Side-chain substitutions in an antibody Fv directed at a pPIWI-associating nuclease domain protein

The surface covered by the binder comprises a short helical stretch, a pair of strands with the polar loop that joins them, and an aromatic segment near the C-terminus. It belongs to a predicted pPIWI-associating nuclease group 2 domain-containing protein from Alphaproteobacteria, of which the sequence here may be a single domain. All structures and binding outcomes described are computed, not measured.

Target sequence: MATENQSRQRQIAEAVQAQEVTDTEAWSALDALSGNTVVDTVETFLEEIRIDGDAFSGPLTWYVLLRYGQGNVDQLNTSESFPGGFEGHFEDGRPVIDRMSVDVSSFYE

Starting antibody Fv: VH: QVQLQQSDAELVKPGASVKISCKASGYNFTSYFMHWAKQKPEQGLEWIGYILTHNGVAKYNEKFKGKATLTADKSSSTAYMQLNSLTSEDSAVYFCKRIRFSHWGQGTTLTVSS VL: DIQMTQSPASLSVSVGETVTITCRASENVKSQFAWYQQKQGKSPQLLVYATHHLKDGVPSRFSGSGSGTQYSLKINSLQSEDFGSYYCQHHKNDITTFGGGTRLEIK

Here is the predicted structure of the unmutated complex.
């Protein structure tokens, strides 16, 4: 029996994927890593999404392209990934993402 | 994990040249720029330039063009800075660093004395 | 070249006081901004990156703020280990400029 929980987890993952990256808490940290950071994708982990009443949270992995020397033929591009998370709530049965975070500490180790 | 190990302090005469090394470990050397900075006693930090470690192309602060030459050796994961026509004004501590200033070498003290 | 004006050049303060160090950039640096602490004879250590993010292990009494051309580092309830030199720095367009520094001394 597919559970309502599994269906809501998929809804949440879709809402996460639909977020505008530049509107997220994570963006200021990612933007600082290069002259023109591009988020390639964000990976969610369906079975790790926690739902408690109307509240939910889960882990993320951010996959980014760090771009250096923008506007120069000698541009350097470097792929990186960073862990993160999201939090949100259901409003009238729809998932609403409240925040998305990233941990870039490995870049500065 | 990331480490930048610089060469030992140098004592040199005016007019000479010196080559300071910066050996990188703990990351992919060609994935990031290497920057260099100068700090005179009781003075602030000055950016010298960077080198694109994958192809050897360098960009310099205008103030250091002709004074500094940046190179890199991918096979040894080592960046170099050569300083030419040394004067007492070149006496300083010199740092290498990976981009965004999170990882610095320990510094190399250069003393130019007659 | 982007000029960075850091103030004050020095401060003499007591443990427990709150200090604010400011930097002004000659043009908008789009929050590509960092703060460093440097102890005598050591390499600079990152305190704040991306304007307001504390590096791991930096005490919460430190905070960074600003946007555009105006940036600040605030130290609440100064501790004896906070004395030393402080530098602002931008890295817009992969070009780097440091502020002139602030020497923080015990009164």
């Amino acid at each position: 029996m597919a559970t309502e929980n599994q269906s809501r987890q998929r809804q949440i993952a879709e809402a996460v994927q639909a977020q505008e990256v530049t509107d997220t808490e994570a963006w200021s940290a990612l933007d600082a890593l290069s002259g023109n950071t591009v988020v390639d994708t964000v990976e969610t982990f369906l079975e790790e999404i926690r739902i408690d009443g109307d509240a939910f949270s889960g882990p993320l992995t951010w996959y980014v392209l760090l771009r250096y020397g923008q506007g120069n033929v000698d541009q350097l591009n470097t792929s990186e990934s960073f862990p993160g998370g999201f939090e949100g709530h259901f409003e009238d049965g729809r998932p609403v993402i409240d925040r998305m975070s990233v941990d870039v500490s490995s870049f500065y180790e | 994990q990331v480490q930048l190990q610089q060469s030992d302090a140098e004592l040199v005469k005016p007019g000479a040249s010196v080559k300071i090394s910066c050996k990188a470990s703990g990351y992919n050397f060609t994935s990031y720029f290497m920057h260099w900075a100068k700090q005179k006693p009781e003075q602030g930090l000055e950016w010298i330039g960077y080198i694109l470690t994958h192809n050897g192309v360098a960009k310099y602060n205008e103030k250091f063009k002709g004074k500094a030459t940046l190179t890199a050796d991918k096979s040894s994961s080592t960046a170099y800075m050569q300083l030419n026509s040394l004067t007492s004004e070149d006496s300083a501590v010199y740092f290498c660093k990976r981009i965004r200033f999170s990882h610095w070498g320990q510094g190399t003290t250069l003393t130019v004395s007659s | 070249d982007i000029q960075m004006t850091q103030s004050p050049a020095s401060l003499s303060v007591s443990v427990g006081e709150t200090v604010t160090i400011t930097c002004r950039a000659s043009e908008n640096v789009k929050s590509q901004f960092a703060w460093y602490q440097q102890k005598q004879g050591k390499s600079p250590q990152l305190l704040v990156y991306a304007t307001h993010h504390l590096k791991d292990g930096v005490p919460s009494r430190f905070s960074g703020s600003g946007s555009g051309t105006q940036y600040s580092l605030k130290i609440n309830s100064l501790q004896s280990e906070d004395f030393g030199s402080y530098y602002c720095q931008h890295h817009k367009n992969d070009i780097t400029t440091f502020g002139g520094g602030t020497r923080l001394e015990i009164k």

Binder residues carry the prefix H: for the heavy chain or L: for the light chain, and target residues have no prefix. Numbering is sequential along each chain and follows no antibody scheme.

In the starting model, H:Tyr32, H:Phe33, H:Ile99 and L:Asp94 gather around target Tyr68, while L:Leu46, L:Tyr49, L:Lys55, H:Ser102 and H:His103 surround Tyr108. CDR-H2 lies against Asp74 and Leu76, and H:Arg100 hydrogen-bonds to the backbone from Ala32 to Ser34. Each design is built on, and compared with, the best design so far, initially this one.

Under L:H52G/L:D94V, the interface is predicted to become weaker. L:His52 only grazes Ser28, whereas L:Asp94 rests against Tyr68 and hydrogen-bonds to the Gly69 backbone. The variant cannot be placed reliably on the target. A valine side chain cannot make that bond and glycine may loosen CDR-L2, but the two effects are not separable.

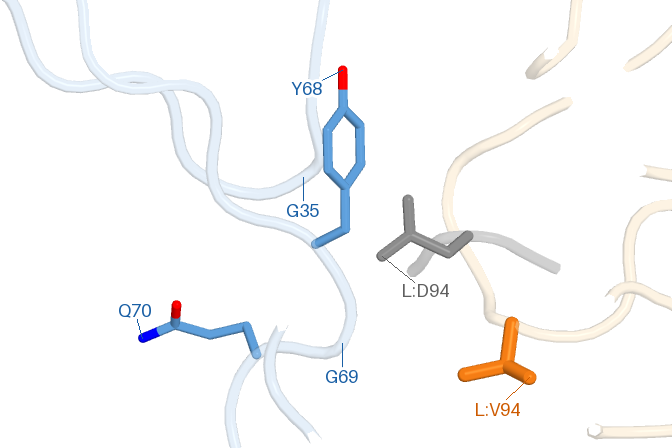
L:D94V is overlaid on the earlier design's pose, with the old side chain in gray, the new one in orange, and target Gly35, Tyr68, Gly69 and Gln70 in blue. In every panel, a dashed line is a polar contact in that particular model; the description keeps to bonds found in a majority of the models.

For H:I99G, the prediction is weakened binding relative to the starting design. The CDR-H3 isoleucine packs against Tyr68, and with glycine the model settles on no dependable binding mode. Removing the side chain probably leaves a gap beside the ring and makes the loop more flexible.

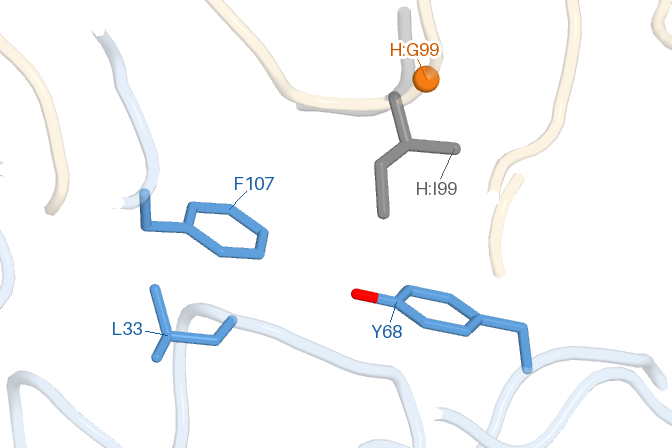
H:I99G is shown with target Leu33, Tyr68 and Phe107.

The design H:N55K/L:Y49D is computed to be destabilizing for binding. Beforehand, H:Asn55 hydrogen-bonds to Asp74 and the framework residue L:Tyr49 lies on Val104 and Tyr108; afterwards, the pose is too uncertain to assign contacts. Aspartate seems poorly suited to that nonpolar patch, although the lysine may also contribute.

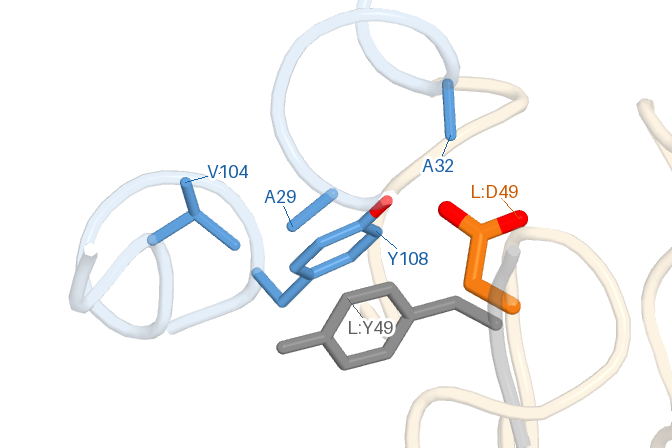
L:Y49D is overlaid on the earlier design's pose beside target Ala29, Ala32, Val104 and Tyr108.

The H:H54L design is assessed next, and its predicted binding is stronger than that of the starting design. The CDR-H2 histidine touches Leu76, yet the leucine has no consistent target contact, so direct packing does not explain the gain. The benefit may come from neighbouring residues settling differently: H:Phe33 reaches Gly69, H:Tyr50 hydrogen-bonds to Asp74, and H:Asn55 bonds to the Val73 backbone, although H:Arg100 leaves Phe107. The substitution is carried forward.

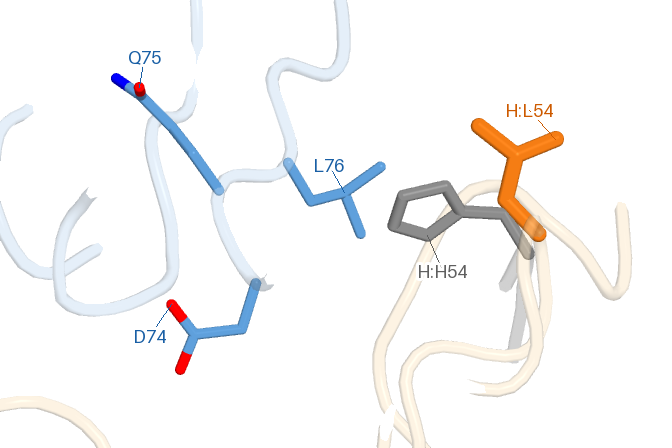
H:H54L is shown with target Asp74, Gln75 and Leu76.

Incorporating H:N55F is expected to reduce affinity. The asparagine's hydrogen bond to the Val73 backbone gives way to a ring resting on Asp74. H:Leu54 gains contact with Leu76, but the bonds from H:Tyr50 to Asp74 and from the L:Asn93 backbone to Gln70 disappear, as does the contact of H:Val57 with Val73. In this background, the new packing apparently does not repay those losses.

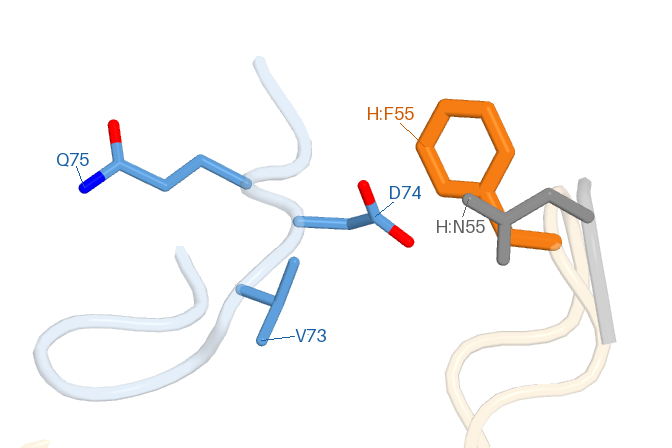
H:N55F is shown with target Val73, Asp74 and Gln75.

Under H:Y32K, the modelled interface becomes far weaker. This CDR-H1 tyrosine lies against Tyr68 and Thr78 and hydrogen-bonds to Glu80. Lysine could in principle pair with the glutamate, but no reliable pose emerges, suggesting that a flexible charged chain cannot stand in for the ring and its hydroxyl.

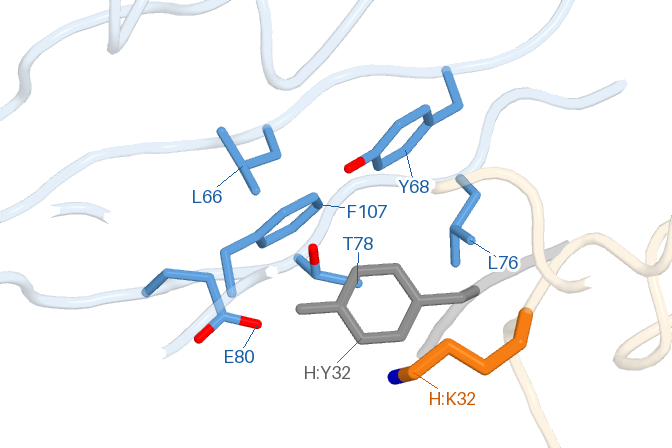
H:Y32K is shown among target residues including Tyr68, Thr78 and Glu80.

For H:Y32L, the prediction is greatly weakened binding relative to the best design so far, again without a trustworthy pose. Leucine is hydrophobic, but it offers no flat face to Tyr68 and Thr78 and no hydrogen bond to Glu80. Together, the two replacements suggest that the site depends on the shape of tyrosine, its hydroxyl, or both.

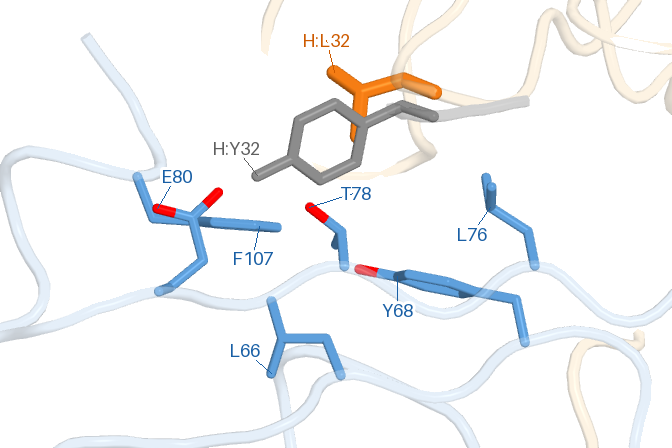
H:Y32L is shown with target Leu66, Tyr68, Leu76, Thr78, Glu80 and Phe107.

The substitution L:A50E is computed to be destabilizing for binding. The CDR-L2 alanine lightly brushes Ser28 and Ala32, whereas glutamate presses against Ala32. H:Arg100 loses its bond to the Ala32 backbone, and H:Asn55 and H:Val57 both let go of Val73. A larger, charged group against this helix may shift the whole Fv.

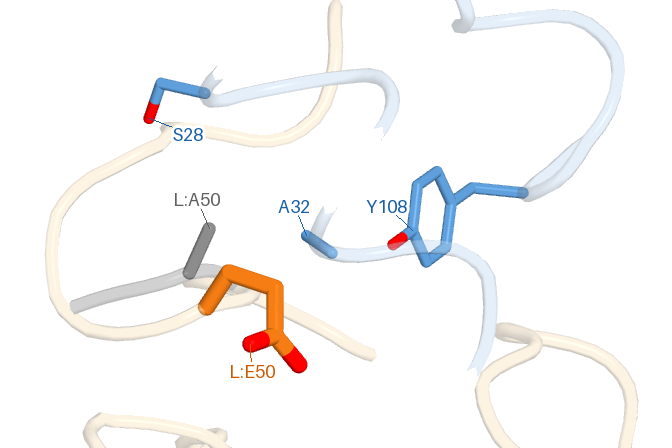
L:A50E is shown with target Ser28, Ala32 and Tyr108.

The next design is H:S31K/H:N55F, and its predicted binding is far weaker than that of the best design so far. Before the change, the H:Ser31 backbone bonds to Thr78 and H:Asn55 bonds to the Val73 backbone; the variant's placement is unresolved. Since H:N55F alone costs less and retains a pose, the lysine probably adds to the damage, perhaps by crowding the approach of CDR-H1 to the strand.

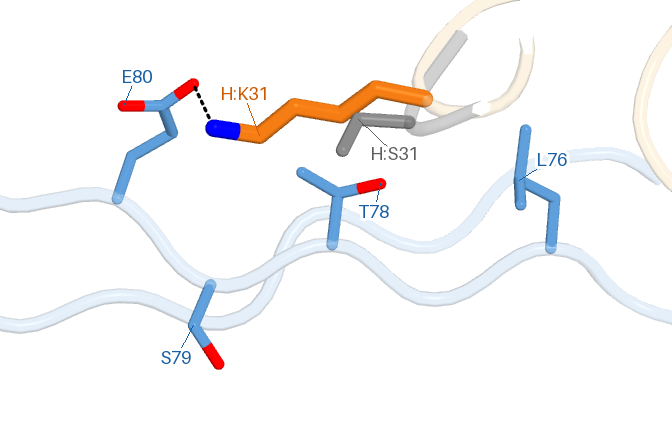
H:S31K is shown with target Leu76, Thr78, Ser79 and Glu80.

Incorporating H:N55F/H:R100F is expected to boost affinity. In CDR-H3, H:Arg100 bonds to the Ala32 backbone and lies along Leu33, Ser34 and Tyr68, and phenylalanine retains only the packing with Ser34 and Tyr68. At H:55, the Val73 bond is exchanged for contact with Asp74 and Leu76. H:Tyr50 switches its hydrogen bond from Asp74 to Asn72, H:Leu52 reaches Gly69 and L:Ser31 meets Ser28, while H:Phe33 leaves Gly69 and Leu76.

Because H:N55F alone is unfavorable in the same background, the gain points to H:R100F, by itself or in cooperation with H:Phe55. A neutral ring may be easier to bury beside Tyr68 than a charged guanidinium group. Both substitutions are carried forward.

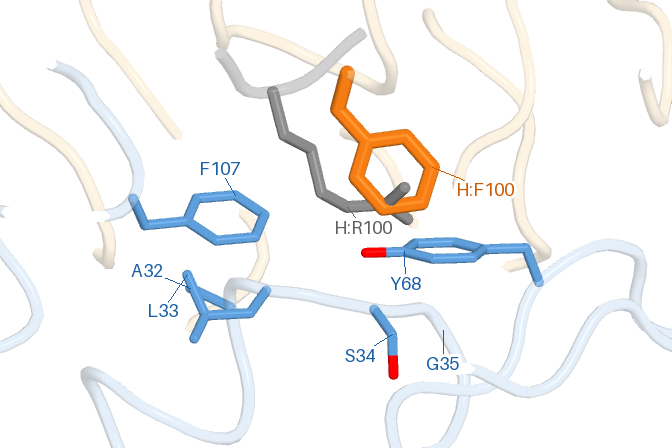
H:R100F is shown among target residues including Ala32, Leu33, Ser34 and Tyr68.

Under H:I99M/L:S31G, the interface is predicted to become much weaker. H:Ile99 touches both Tyr68 and Phe107, but methionine keeps only Tyr68. L:Ser31 in CDR-L1 contacts Ser28 and hydrogen-bonds to Asp31, whereas glycine merely skims Ala32. H:Phe33 regains Leu76, but H:Tyr32 loses its packing with Tyr68, H:Ser31 its packing with Thr78, and H:Tyr50 its bond to Asn72. Either substitution, or both, could be responsible.

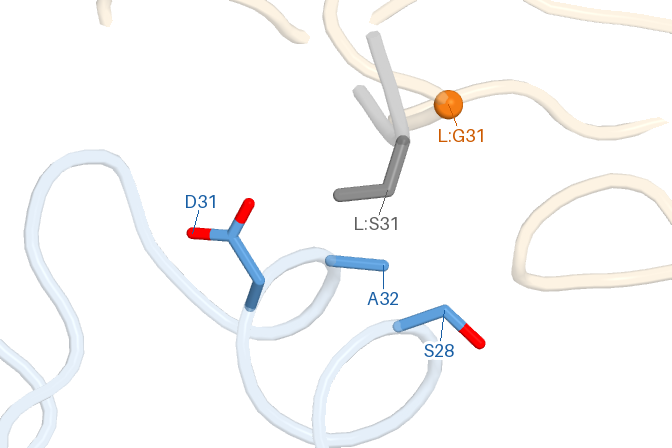
L:S31G is shown with target Ser28, Asp31 and Ala32.

For H:V57T/H:F101A, the prediction is improved binding relative to the best design so far. Valine and threonine at H:57 both make only glancing contact with Asn72. H:Phe101 rests on Tyr108, while the alanine has no persistent partner, and elsewhere L:His53 gains contact with Ala29. These contacts do not readily explain the improvement, and neither substitution can be credited alone. Both are carried forward.

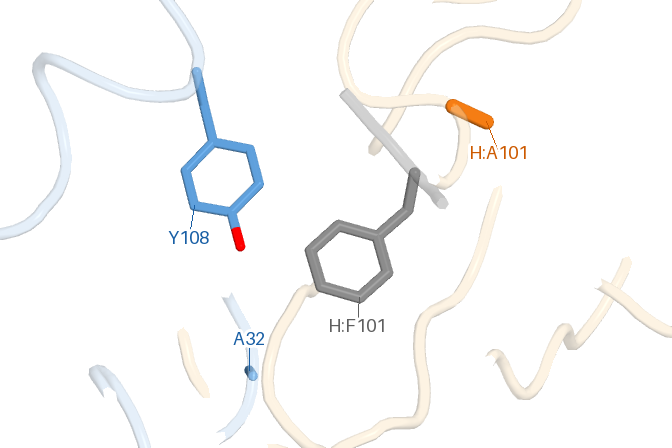
H:F101A is shown with target Ala32 and Tyr108.

The substitution H:Y50I is computed to be strongly destabilizing for binding. The CDR-H2 tyrosine hydrogen-bonds to Asn72, whereas the shorter, nonpolar isoleucine makes no lasting contact. H:Leu52 loses Gly69 and Asn72, and H:Phe55 loses Leu76. A new bond from H:Thr57 to Asp74 and added packing of H:Phe100 against Leu33 and Phe107 do not compensate. The tyrosine plausibly holds the target loop against CDR-H2.

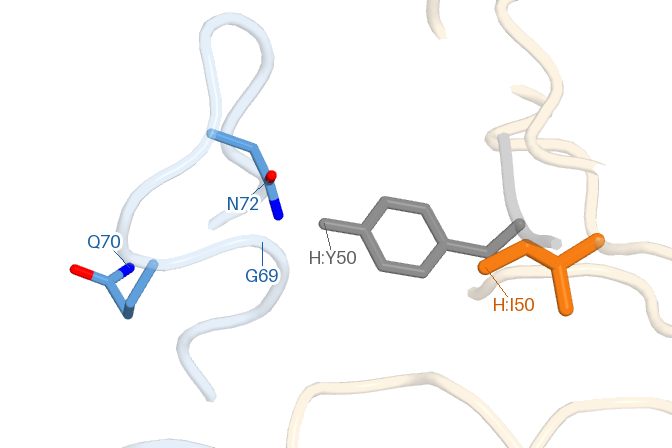
H:Y50I is shown with target Gly69, Gln70 and Asn72.

The H:F33M design is assessed next, and its predicted binding is on par with that of the best design so far. Both side chains pack against Tyr68 from CDR-H1. H:Phe55 gains Gln75 and H:Thr57 closes on Asn72, while H:Ser102 loses Tyr108. Hydrophobic bulk appears sufficient here without a ring, but it brings no advantage and phenylalanine is retained.

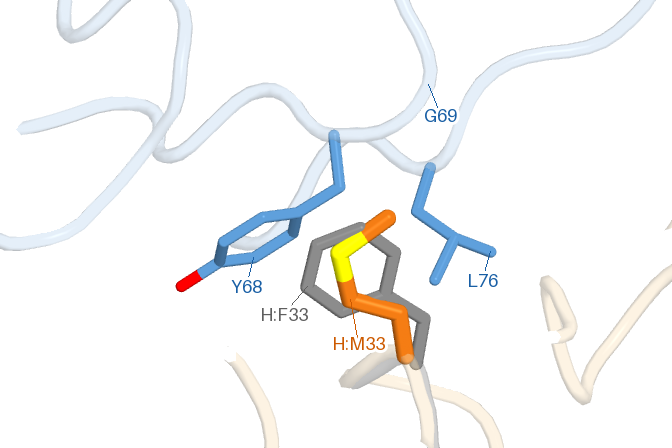
H:F33M is shown with target Tyr68, Gly69 and Leu76.

Incorporating L:Q32K is expected to leave affinity about the same. The CDR-L1 glutamine hydrogen-bonds to the backbone of Asp31 and Ser34. Lysine keeps these bonds, adds the Gly35 backbone and forms a salt bridge with Asp31. The cost of stripping water from the charged groups may cancel the benefit, and the substitution is not kept.

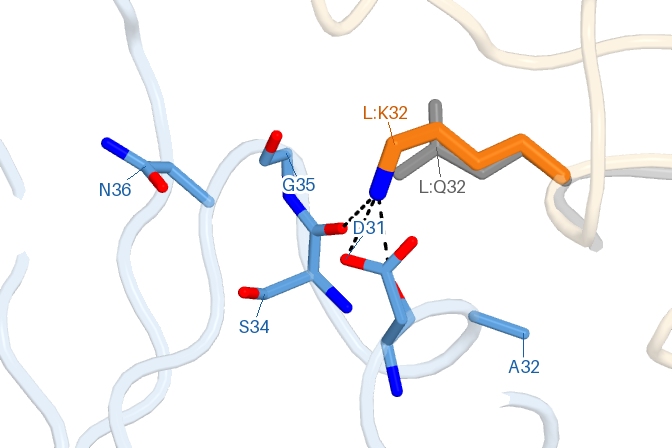
L:Q32K is shown among target residues including Asp31, Ser34 and Gly35.

Under H:F33M/H:F55N, the modelled interface becomes neither appreciably stronger nor weaker. Methionine again preserves the Tyr68 contact, and the restored asparagine trades packing with Asp74 and Leu76 for a bond to the Asp74 backbone. H:Leu52 moves from Asn72 to Tyr68 and Gln75. As H:F33M alone is neutral, asparagine and phenylalanine seem roughly equivalent at H:55 in this background. Neither substitution is kept.

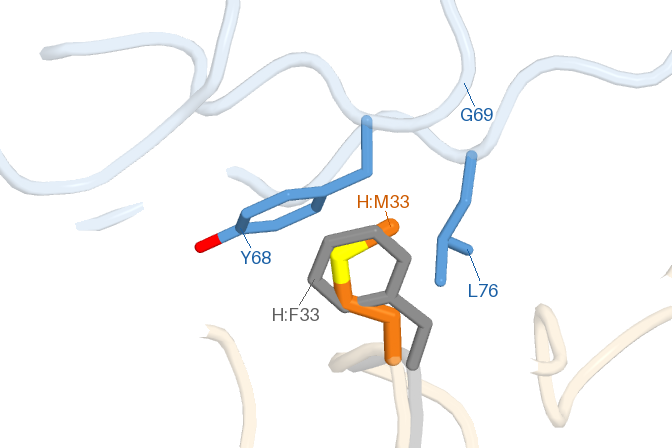
H:F33M, from the design H:F33M/H:F55N, is shown with target Tyr68, Gly69 and Leu76.

For H:F55K, the prediction is greatly weakened binding relative to the best design so far. Lysine forms a salt bridge with Asp74 in place of the ring's packing with Asp74 and Leu76. H:Leu52 and H:Thr57 also gather on Asp74 and H:Phe33 reaches Leu76, but H:Tyr50 loses its bond to Asn72, H:Leu52 leaves Gly69, and H:Ser31 no longer packs against Thr78. The charge pair may draw the loops into a less favorable arrangement.

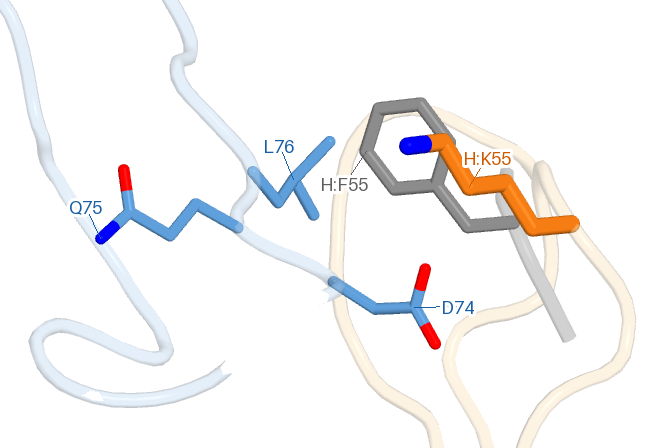
H:F55K is shown with target Asp74, Gln75 and Leu76.

The best design overall carries H:H54L/H:N55F/H:V57T/H:R100F/H:F101A with an unchanged light chain. It is predicted to bind far better than the starting design, and its interface is modelled with confidence.

Final Fv: VH: QVQLQQSDAELVKPGASVKISCKASGYNFTSYFMHWAKQKPEQGLEWIGYILTLFGTAKYNEKFKGKATLTADKSSSTAYMQLNSLTSEDSAVYFCKRIFASHWGQGTTLTVSS VL: DIQMTQSPASLSVSVGETVTITCRASENVKSQFAWYQQKQGKSPQLLVYATHHLKDGVPSRFSGSGSGTQYSLKINSLQSEDFGSYYCQHHKNDITTFGGGTRLEIK

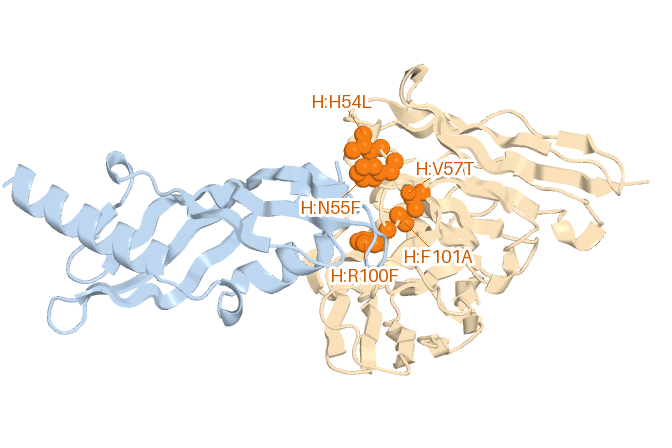
The final complex is shown with the target in pale blue, the binder in pale orange, and side chains that differ from the start as orange spheres.

The predictions favor a binder that surrounds target Tyr68 with aromatic and nonpolar side chains. They prefer tyrosine at H:32, which also bonds to Glu80, isoleucine at H:99, which extends to Phe107, and phenylalanine over arginine at H:100. Either phenylalanine or methionine serves at H:33. At the loop around Asn72 and Asp74, they favor tyrosine at H:50 and leucine over histidine at H:54, while H:55 accepts asparagine or, alongside H:Phe100, phenylalanine. Tyr108 remains covered by L:Leu46, L:Tyr49, L:Lys55, H:Ser102 and H:His103. Threonine at H:57 and alanine at H:101 are favored as a pair, and support for keeping L:Ser31, L:Tyr49 and L:Asp94 likewise comes only from paired substitutions.

The predictions disfavor lysine or leucine at H:32, isoleucine at H:50, glycine at H:99, glutamate at L:50, and lysine at H:55 and probably H:31. New salt bridges to Asp31 or Asp74 bring no computed gain, so the modelled preference is for close packing around Tyr68, supported by well-placed tyrosine hydrogen bonds.